# Fitting a minibinder to an isopropylmalate dehydratase subunit

A tryptophan sits in one of the target's helices, amid a surface of nonpolar side chains bordered by arginines. The target is the small subunit of 3-isopropylmalate dehydratase from Betaproteobacteria, and the binder is a helical minibinder of 69 residues. All structures and binding outcomes here come from computation, and none is measured.

Target sequence: MIFQGNVQKLGDSVDTDTMVAGRYLSLIDPADIAKHIFEEVDPGFVGRVKPGDIIVAGRNFGCGSGREQAPFGLKALGIACIVAESFSRTFYRMAIDLGLPIIISPEVARAAQQDQAIEVDTVTGKVLVDGREYHAEPLPAFIQEIIDMGGVTPWVKQELQRRHASAAVSAA

Starting binder: MIAALIELIEEGGGSEEVEEFVLEEFEAVFDEFASREPSDEDDLDRIVKLLKAFLDIYFYWVYDDEDDQ

Predicted starting complex, target first:
Amino acid sequence: MIFQGNVQKLGDSVDTDTMVAGRYLSLIDPADIAKHIFEEVDPGFVGRVKPGDIIVAGRNFGCGSGREQAPFGLKALGIACIVAESFSRTFYRMAIDLGLPIIISPEVARAAQQDQAIEVDTVTGKVLVDGREYHAEPLPAFIQEIIDMGGVTPWVKQELQRRHASAAVSAA
Amino acid sequence: MIAALIELIEEGGGSEEVEEFVLEEFEAVFDEFASREPSDEDDLDRIVKLLKAFLDIYFYWVYDDEDDQ
Repeated sequence: MIFQGNVQKLGDSVDTDTMVAGRYLSLIDPADIAKHIFEEVDPGFVGRVKPGDIIVAGRNFGCGSGREQAPFGLKALGIACIVAESFSRTFYRMAIDLGLPIIISPEVARAAQQDQAIEVDTVTGKVLVDGREYHAEPLPAFIQEIIDMGGVTPWVKQELQRRHASAAVSAA
Repeated sequence: MIAALIELIEEGGGSEEVEEFVLEEFEAVFDEFASREPSDEDDLDRIVKLLKAFLDIYFYWVYDDEDDQ
């Protein structure tokens, strides 16, 4: 998939506790969670994000406790994709479940700055930052397919429907 | 299926071998399900949980966590 937006620059070790404060973990609707993203450390973040914006972060993005509300809220806020030097295993795993596009690029994480125009092609790993080309490492193909379908549940639903349709045609 | 994946990892299988095993096992699961009568939400939930379990194991063994302490 190809994503386009502006850079929302973050640092190293941005944890899920910082993304969503504990008092909001009872919220169920992702749109309600989205209103409180980074509320305690950067209350202006929500107001700056435009739908389609791309987070560019440093090392170990999404570390700390595995708060599913964080990727839920980021997706509902309109973050289209996250580029980082690296992701925590827990956040990467949640992003697959929820279909939140992620990609790894140390060079983009180092070079990109707040508000620059960015385009990410997750299939090829090509990234443009203000028109300058950088490289990101594509995810394994089956992982990328799951994310592109919107997560594990939509992906399984589509596979079952495809196979049921194929079996029904063969039986006719 | 889970036991066979654990055994592959314990025998020193690399990330490519684990990925191939996961893909082949899911093809078998989907083929078995497609050969049955269309099912309800319970079968969907079972397959989703199985895929999540495989992804949990996959990421534990093949993805390096920088906060490994």

Each design is built from, and compared with, the best one so far, called the parent sequence. Replacements are always in the binder, and the residues they touch belong to the target.

## Design 1

Q: Binder E19 rests on target F142, K52 touches V152 and makes a backbone hydrogen bond with R93, and L55 lies against R93. Is the E19Y, K52R, L55V variant predicted to hold on more tightly?

A: Seemingly not; its modelled grip loosens. No reliable pose emerges, so contacts cannot explain the loss.

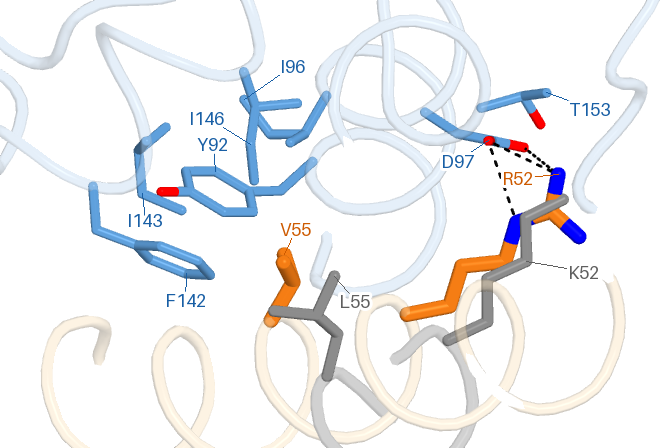
L55V and K52R near target Y92, I96, D97 and F142, with old side chains gray, new ones orange and target residues blue. Here and below, any dashes link polar atoms that lie close in one sampled model; the description keeps to bonds found in a majority of the models.

## Design 2

Q: R36 grazes target H164, L44 lies against V156 and K157, and E66 hydrogen-bonds to S86. Do R36T, L44W and E66T bring about stronger predicted binding?

A: No, predicted binding weakens, and the binder's placement is uncertain. Tryptophan may be too bulky at 44, though nothing isolates it.

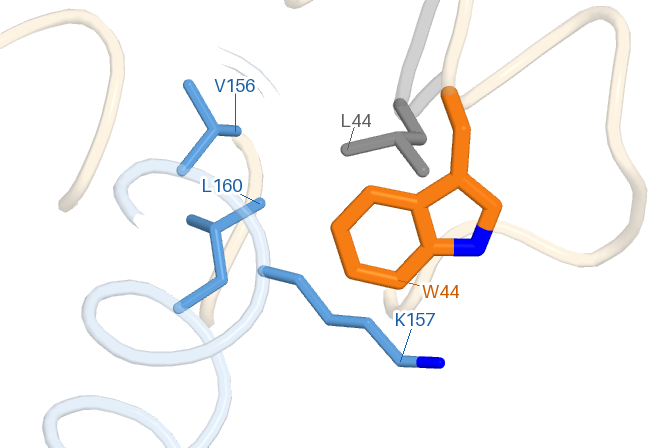
L44W with target V156, K157 and L160.

## Design 3

Q: R36 brushes target H164, L51 touches V152 and W155, K52 meets R93 and V152, and D56 forms a salt bridge with R93. Does the R36Y, L51F, K52F, D56L version have improved predicted binding?

A: No, it declines, with no dependable pose. Trading charges for greasy side chains beside an arginine is one possible cost.

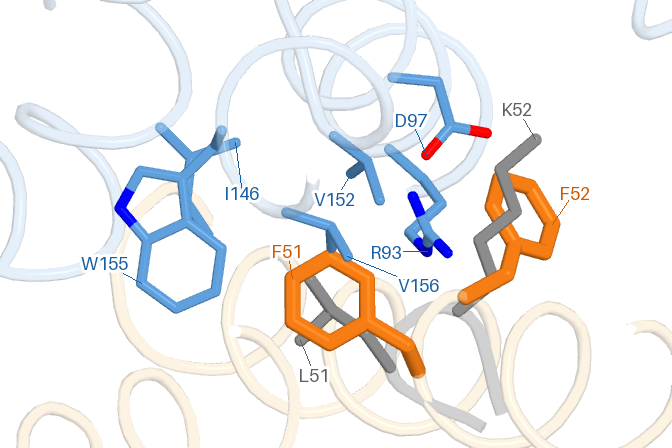
K52F and L51F, laid onto the earlier design's pose, with target R93, D97, V152 and W155.

## Design 4

Q: P38 sits against target H164, and D56 pairs with R93. In what direction, if any, would P38W and D56E move predicted binding?

A: Downward, and the complex cannot be modelled with confidence. Glutamate keeps the charge, so the bulky tryptophan in a loop is the likelier suspect.

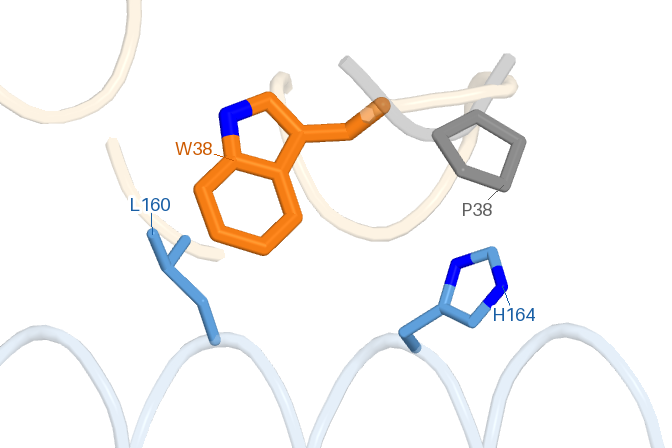
P38W with target L160 and H164.

## Design 5

Q: F30 covers target W155, V156, E159, L160 and R163; K52 and D56 engage R93; and Y58 touches F142. Would F30Y, K52V, D56Y and Y58L make a stronger or weaker predicted binder?

A: Weaker, it seems. Without a trustworthy pose, the blame cannot be divided among these replacements.

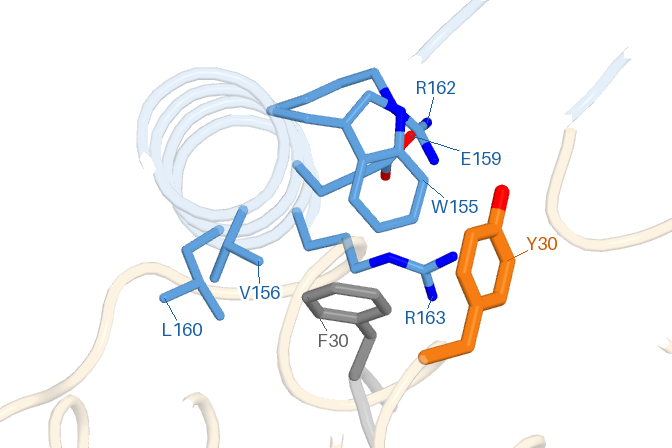
F30Y, laid onto the earlier design's pose, with target W155, V156, E159, L160 and R163.

## Design 6

Q: F59, in the third helix, nestles among target R89, Y92, R93, I96 and I143. Is the F59L variant predicted to hold on more tightly?

A: Seemingly yes, and it becomes the parent sequence. L59 gives up I96 and I143, keeps the other contacts and makes a backbone hydrogen bond with R89, while binder K52 now leans on R93. A smaller nonpolar side chain may let the helix seat more comfortably.

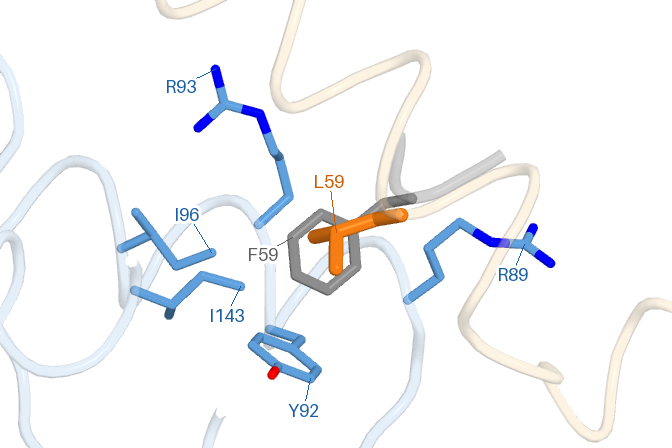
F59L with target R89, Y92, R93, I96 and I143.

## Design 7

Q: D68, in the binder's tail, only skims target R89. Does D68F bring about stronger predicted binding?

A: No; it roughly matches the parent sequence, which stays. F68 finds no lasting partner, so its ring probably has nothing to contribute.

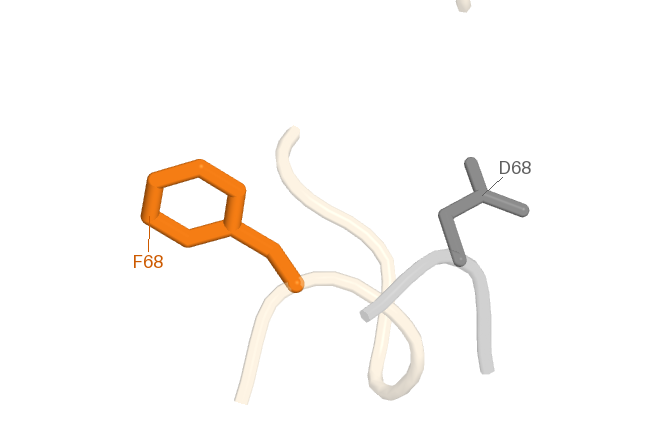
D68F, with the old binder laid onto the new pose and no target residue close enough to draw.

## Design 8

Q: L44 touches target V156 and K157, L55 touches R93, and L59 sits among R89, Y92 and R93. Does the L44F, L55W, L59E version have improved predicted binding?

A: No, it declines sharply, and no credible pose remains. Added bulk may crowd the helix, and despite the nearby arginines, a glutamate at 59 may be costly to bury.

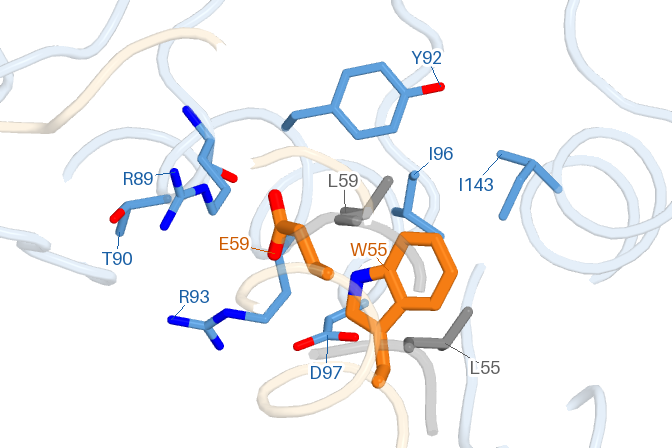
L59E and L55W with target R89, Y92, R93 and I96.

## Design 9

Q: E19, in the second helix, rests on target F142. In what direction, if any, would E19D move predicted binding?

A: It stays about level, so the parent sequence stands. The shorter D19 only grazes P140 and F142, and binder L51 loses V152. Binder F26 gains F142 and W155, which may compensate.

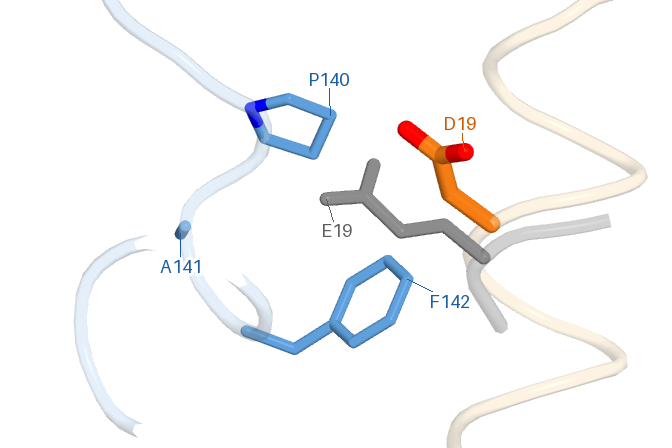
E19D with target P140, A141 and F142.

## Design 10

Q: L23 touches target F142, A34 touches R163, and D65 contacts S88 and forms a salt bridge and hydrogen bond with R89. Would L23Y, A34L and D65E make a stronger or weaker predicted binder?

A: Neither; it seems equivalent and is set aside. Y23 keeps F142, L34 adds H164 and binder L51 reaches I146, but E65 holds nothing steadily. Gains and losses may cancel.

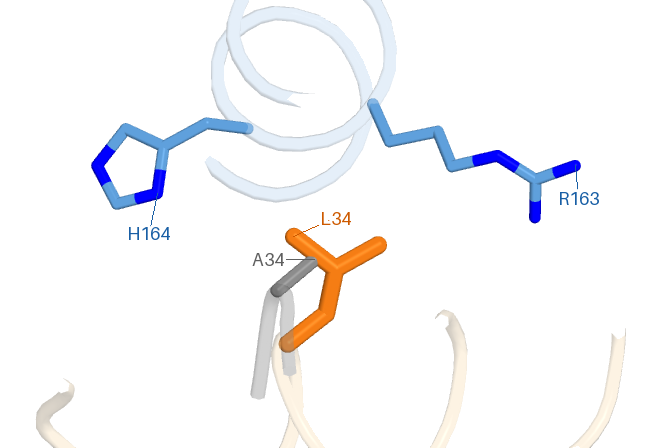
A34L with target R163 and H164.

## Design 11

Q: D31 forms a salt bridge with target R163, P38 brushes H164, and L44 lies against V156 and K157. Is the D31N, P38Q, L44V variant predicted to hold on more tightly?

A: Seemingly yes, and these replacements all carry forward. N31 hydrogen-bonds to R163, Q38 still only brushes H164, and V44 keeps K157 but leaves V156. Binder S39 gains a hydrogen bond to H164, and V48 reaches V152. The smaller valine may allow a closer fit, but the credit belongs to the group.

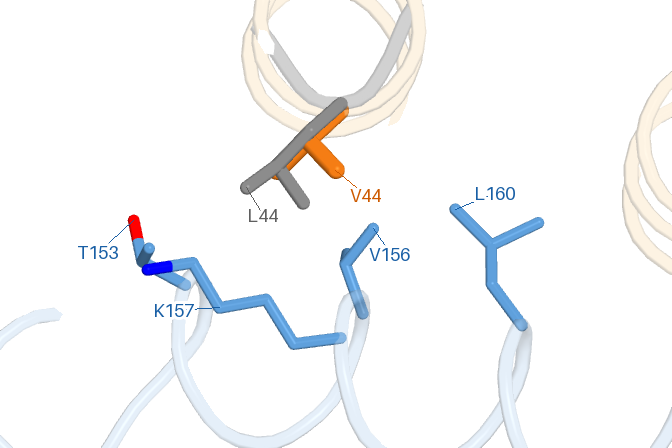
L44V with target T153, V156, K157 and L160.

## Design 12

Q: E19 touches target F142, E37 skims H164, L55 lies on R93, and L59 meets R89, Y92 and R93. Do E19L, E37V, L55F and L59F bring about stronger predicted binding?

A: No, predicted binding weakens. L19 shifts to P140, V37 makes a backbone hydrogen bond with H164, F55 adds F142, I143 and I146, and F59 adds I96. However, binder Y58 loses F142 and I143, and F30 loses V156. The new rings may displace useful packing.

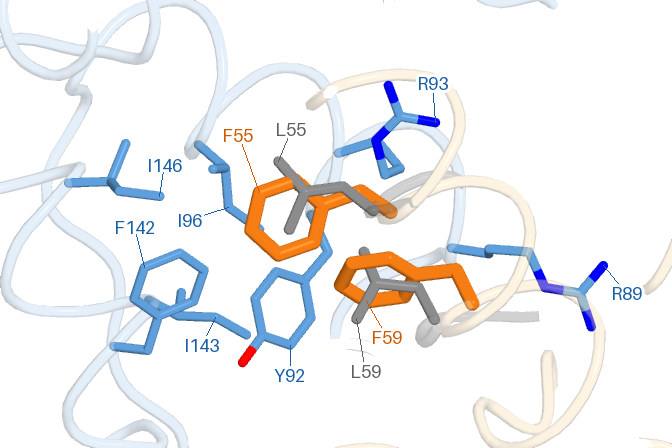
L59F and L55F with target Y92, R93, I96, F142, I143 and I146.

## Design 13

Q: N31 hydrogen-bonds to target R163, L51 touches W155, and L59 meets R89, Y92 and R93. Y63 lies against F87, R89, Y92 and I104, with hydrogen bonds to F87's backbone and R89. Does the N31D, L51A, L59I, Y63W version have improved predicted binding?

A: No, it declines, although D31 restores the salt bridge. A51 scarcely reaches V152 and W155, while I59 and W63 keep most of their packing but lose their hydrogen bonds. Thinner nonpolar contact at 51 and those missing bonds could both matter.

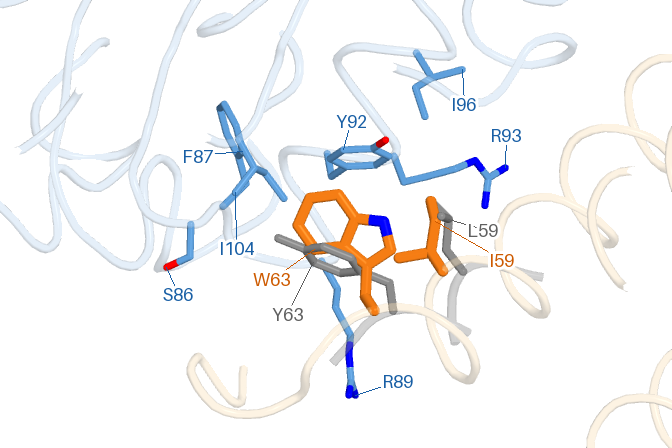
Y63W and L59I with target F87, R89, Y92, R93 and I104.

## Design 14

Q: D56 lies against target R93 and forms a salt bridge with it. In what direction, if any, would D56E move predicted binding?

A: It stays roughly put, and the parent sequence is kept. E56 touches R93 without the salt bridge, and binder K52 and L55 lose that arginine. The contacts do not explain why this costs so little, but the result supports suspecting P38W in design 4.

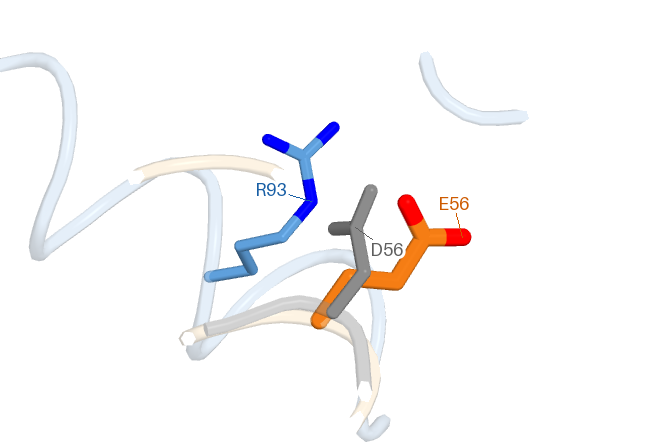
D56E with target R93.

## Design 15

Q: V44 touches target K157, and L59 meets R89, Y92 and R93. Would V44E and L59F make a stronger or weaker predicted binder?

A: Weaker, it seems. E44 lands on nonpolar L160 instead of pairing with the lysine. F59 regains I96 and I143 but lacks the backbone hydrogen bond, while binder V48 loses V152 and Y58 loses I143. A misplaced charge and renewed crowding are both plausible causes.

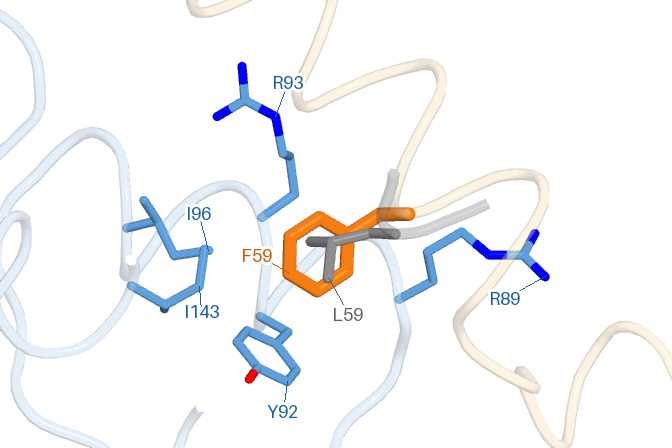
L59F with target R89, Y92, R93, I96 and I143.

## Design 16

Q: L51 rests on target W155, and D68 grazes R89. Is the L51I, D68N variant predicted to hold on more tightly?

A: Seemingly yes, making this the parent sequence. I51 touches both V152 and W155, N68 settles against R89, and binder E66 reaches target R59. Isoleucine's branching may suit the nonpolar patch, though the tail could matter too.

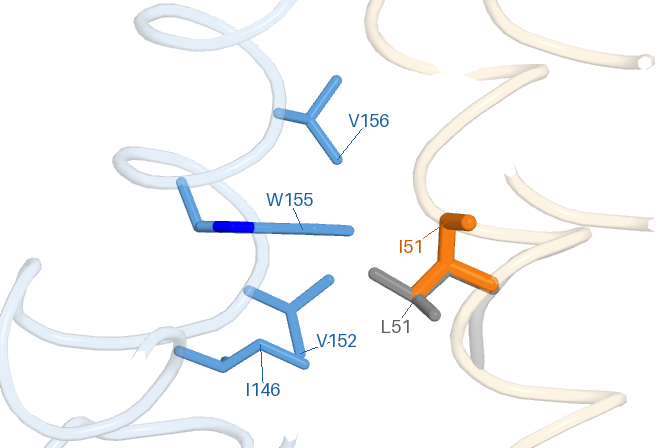
L51I with target I146, V152, W155 and V156.

## Design 17

Q: F30 covers target W155, V156, E159, L160 and R163, and S39 hydrogen-bonds to H164. K52 meets R93, D97 and V152, while D65 touches S88 and hydrogen-bonds to R89's backbone. Do F30L, S39V, K52Q and D65P bring about stronger predicted binding?

A: Yes, stronger binding is predicted, and these replacements carry forward. L30 keeps the ring's partners except V156, and V39 just skims L160 and H164. Q52 leaves V152, retains R93 and hydrogen-bonds to D97. P65 touches R89 and makes a backbone hydrogen bond with S86. A neutral amide may suit the oppositely charged R93 and D97, and proline may steady the tail, but neither is tested alone.

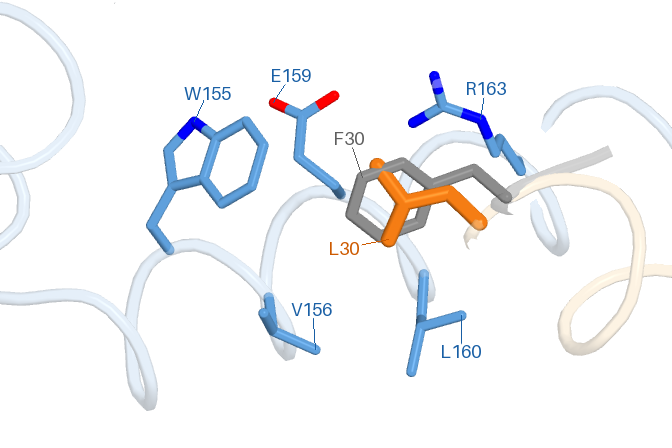
F30L with target W155, V156, E159, L160 and R163.

## Design 18

Q: G14 makes no lasting contact, E27 forms a salt bridge with target R163, R36 brushes H164, and D64 brushes R89. Does the G14S, E27S, R36K, D64G version have improved predicted binding?

A: No, it declines. S27 offers R163 only a hydrogen bond, while the other replacements stay peripheral. Binder Y63 loses F87, and L59 loses its hydrogen bond with R89. The lost charge pair or a floppier tail may be responsible.

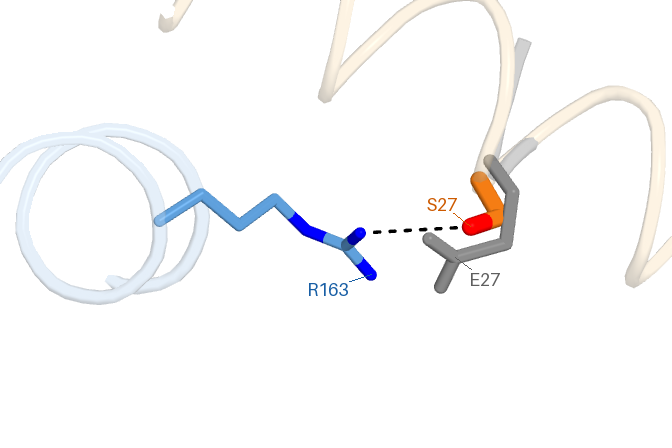
E27S with target R163.

## What this target wants

Design 17 is the best overall, with a confidently modelled interface and far better predicted binding than the start. It carries F30L, D31N, P38Q, S39V, L44V, L51I, K52Q, F59L, D65P and D68N.

Final binder: MIAALIELIEEGGGSEEVEEFVLEEFEAVLNEFASREQVDEDDVDRIVKLIQAFLDIYLYWVYDPEDNQ

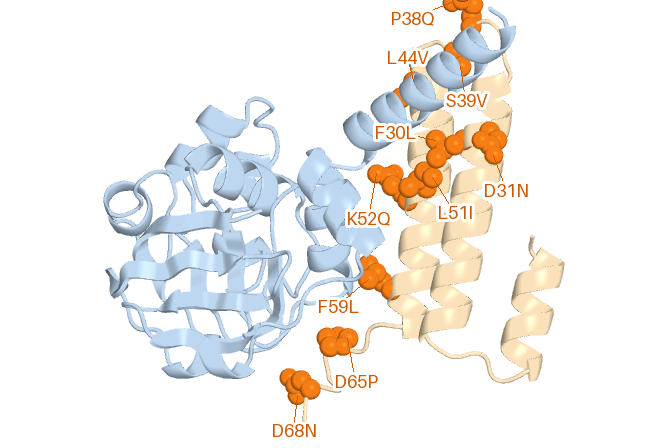
The final complex, with the target pale blue, the binder pale orange and side chains that differ from the start as orange spheres.

The predictions favor modest aliphatic side chains at the heart of the interface. Binder L30, V44, I47, V48 and I51 cover the target helix running from V152 to R163, while L59 fits against Y92 and R93. Leucine over phenylalanine at 59 is the one gain traced to a single replacement.

Aromatic residues have particular places: binder F26 against target F142 and W155, Y58 against P140, F142 and I143, and Y63 against F87, Y92 and I104. Around them, the favored design pairs binder acids with target bases: E27 with R163, E41 with K157, and D56 with R93. Neutral amides at 31 and 52 hydrogen-bond to target R163 and D97.

The predictions lean against large rings at binder positions 44, 55 and 59, acids at 44 and 59, alanine at 51, and changes that detach Y63 from target F87. Most of these warnings rest on grouped replacements. Here, a side chain that touches more of the target does not necessarily improve predicted binding.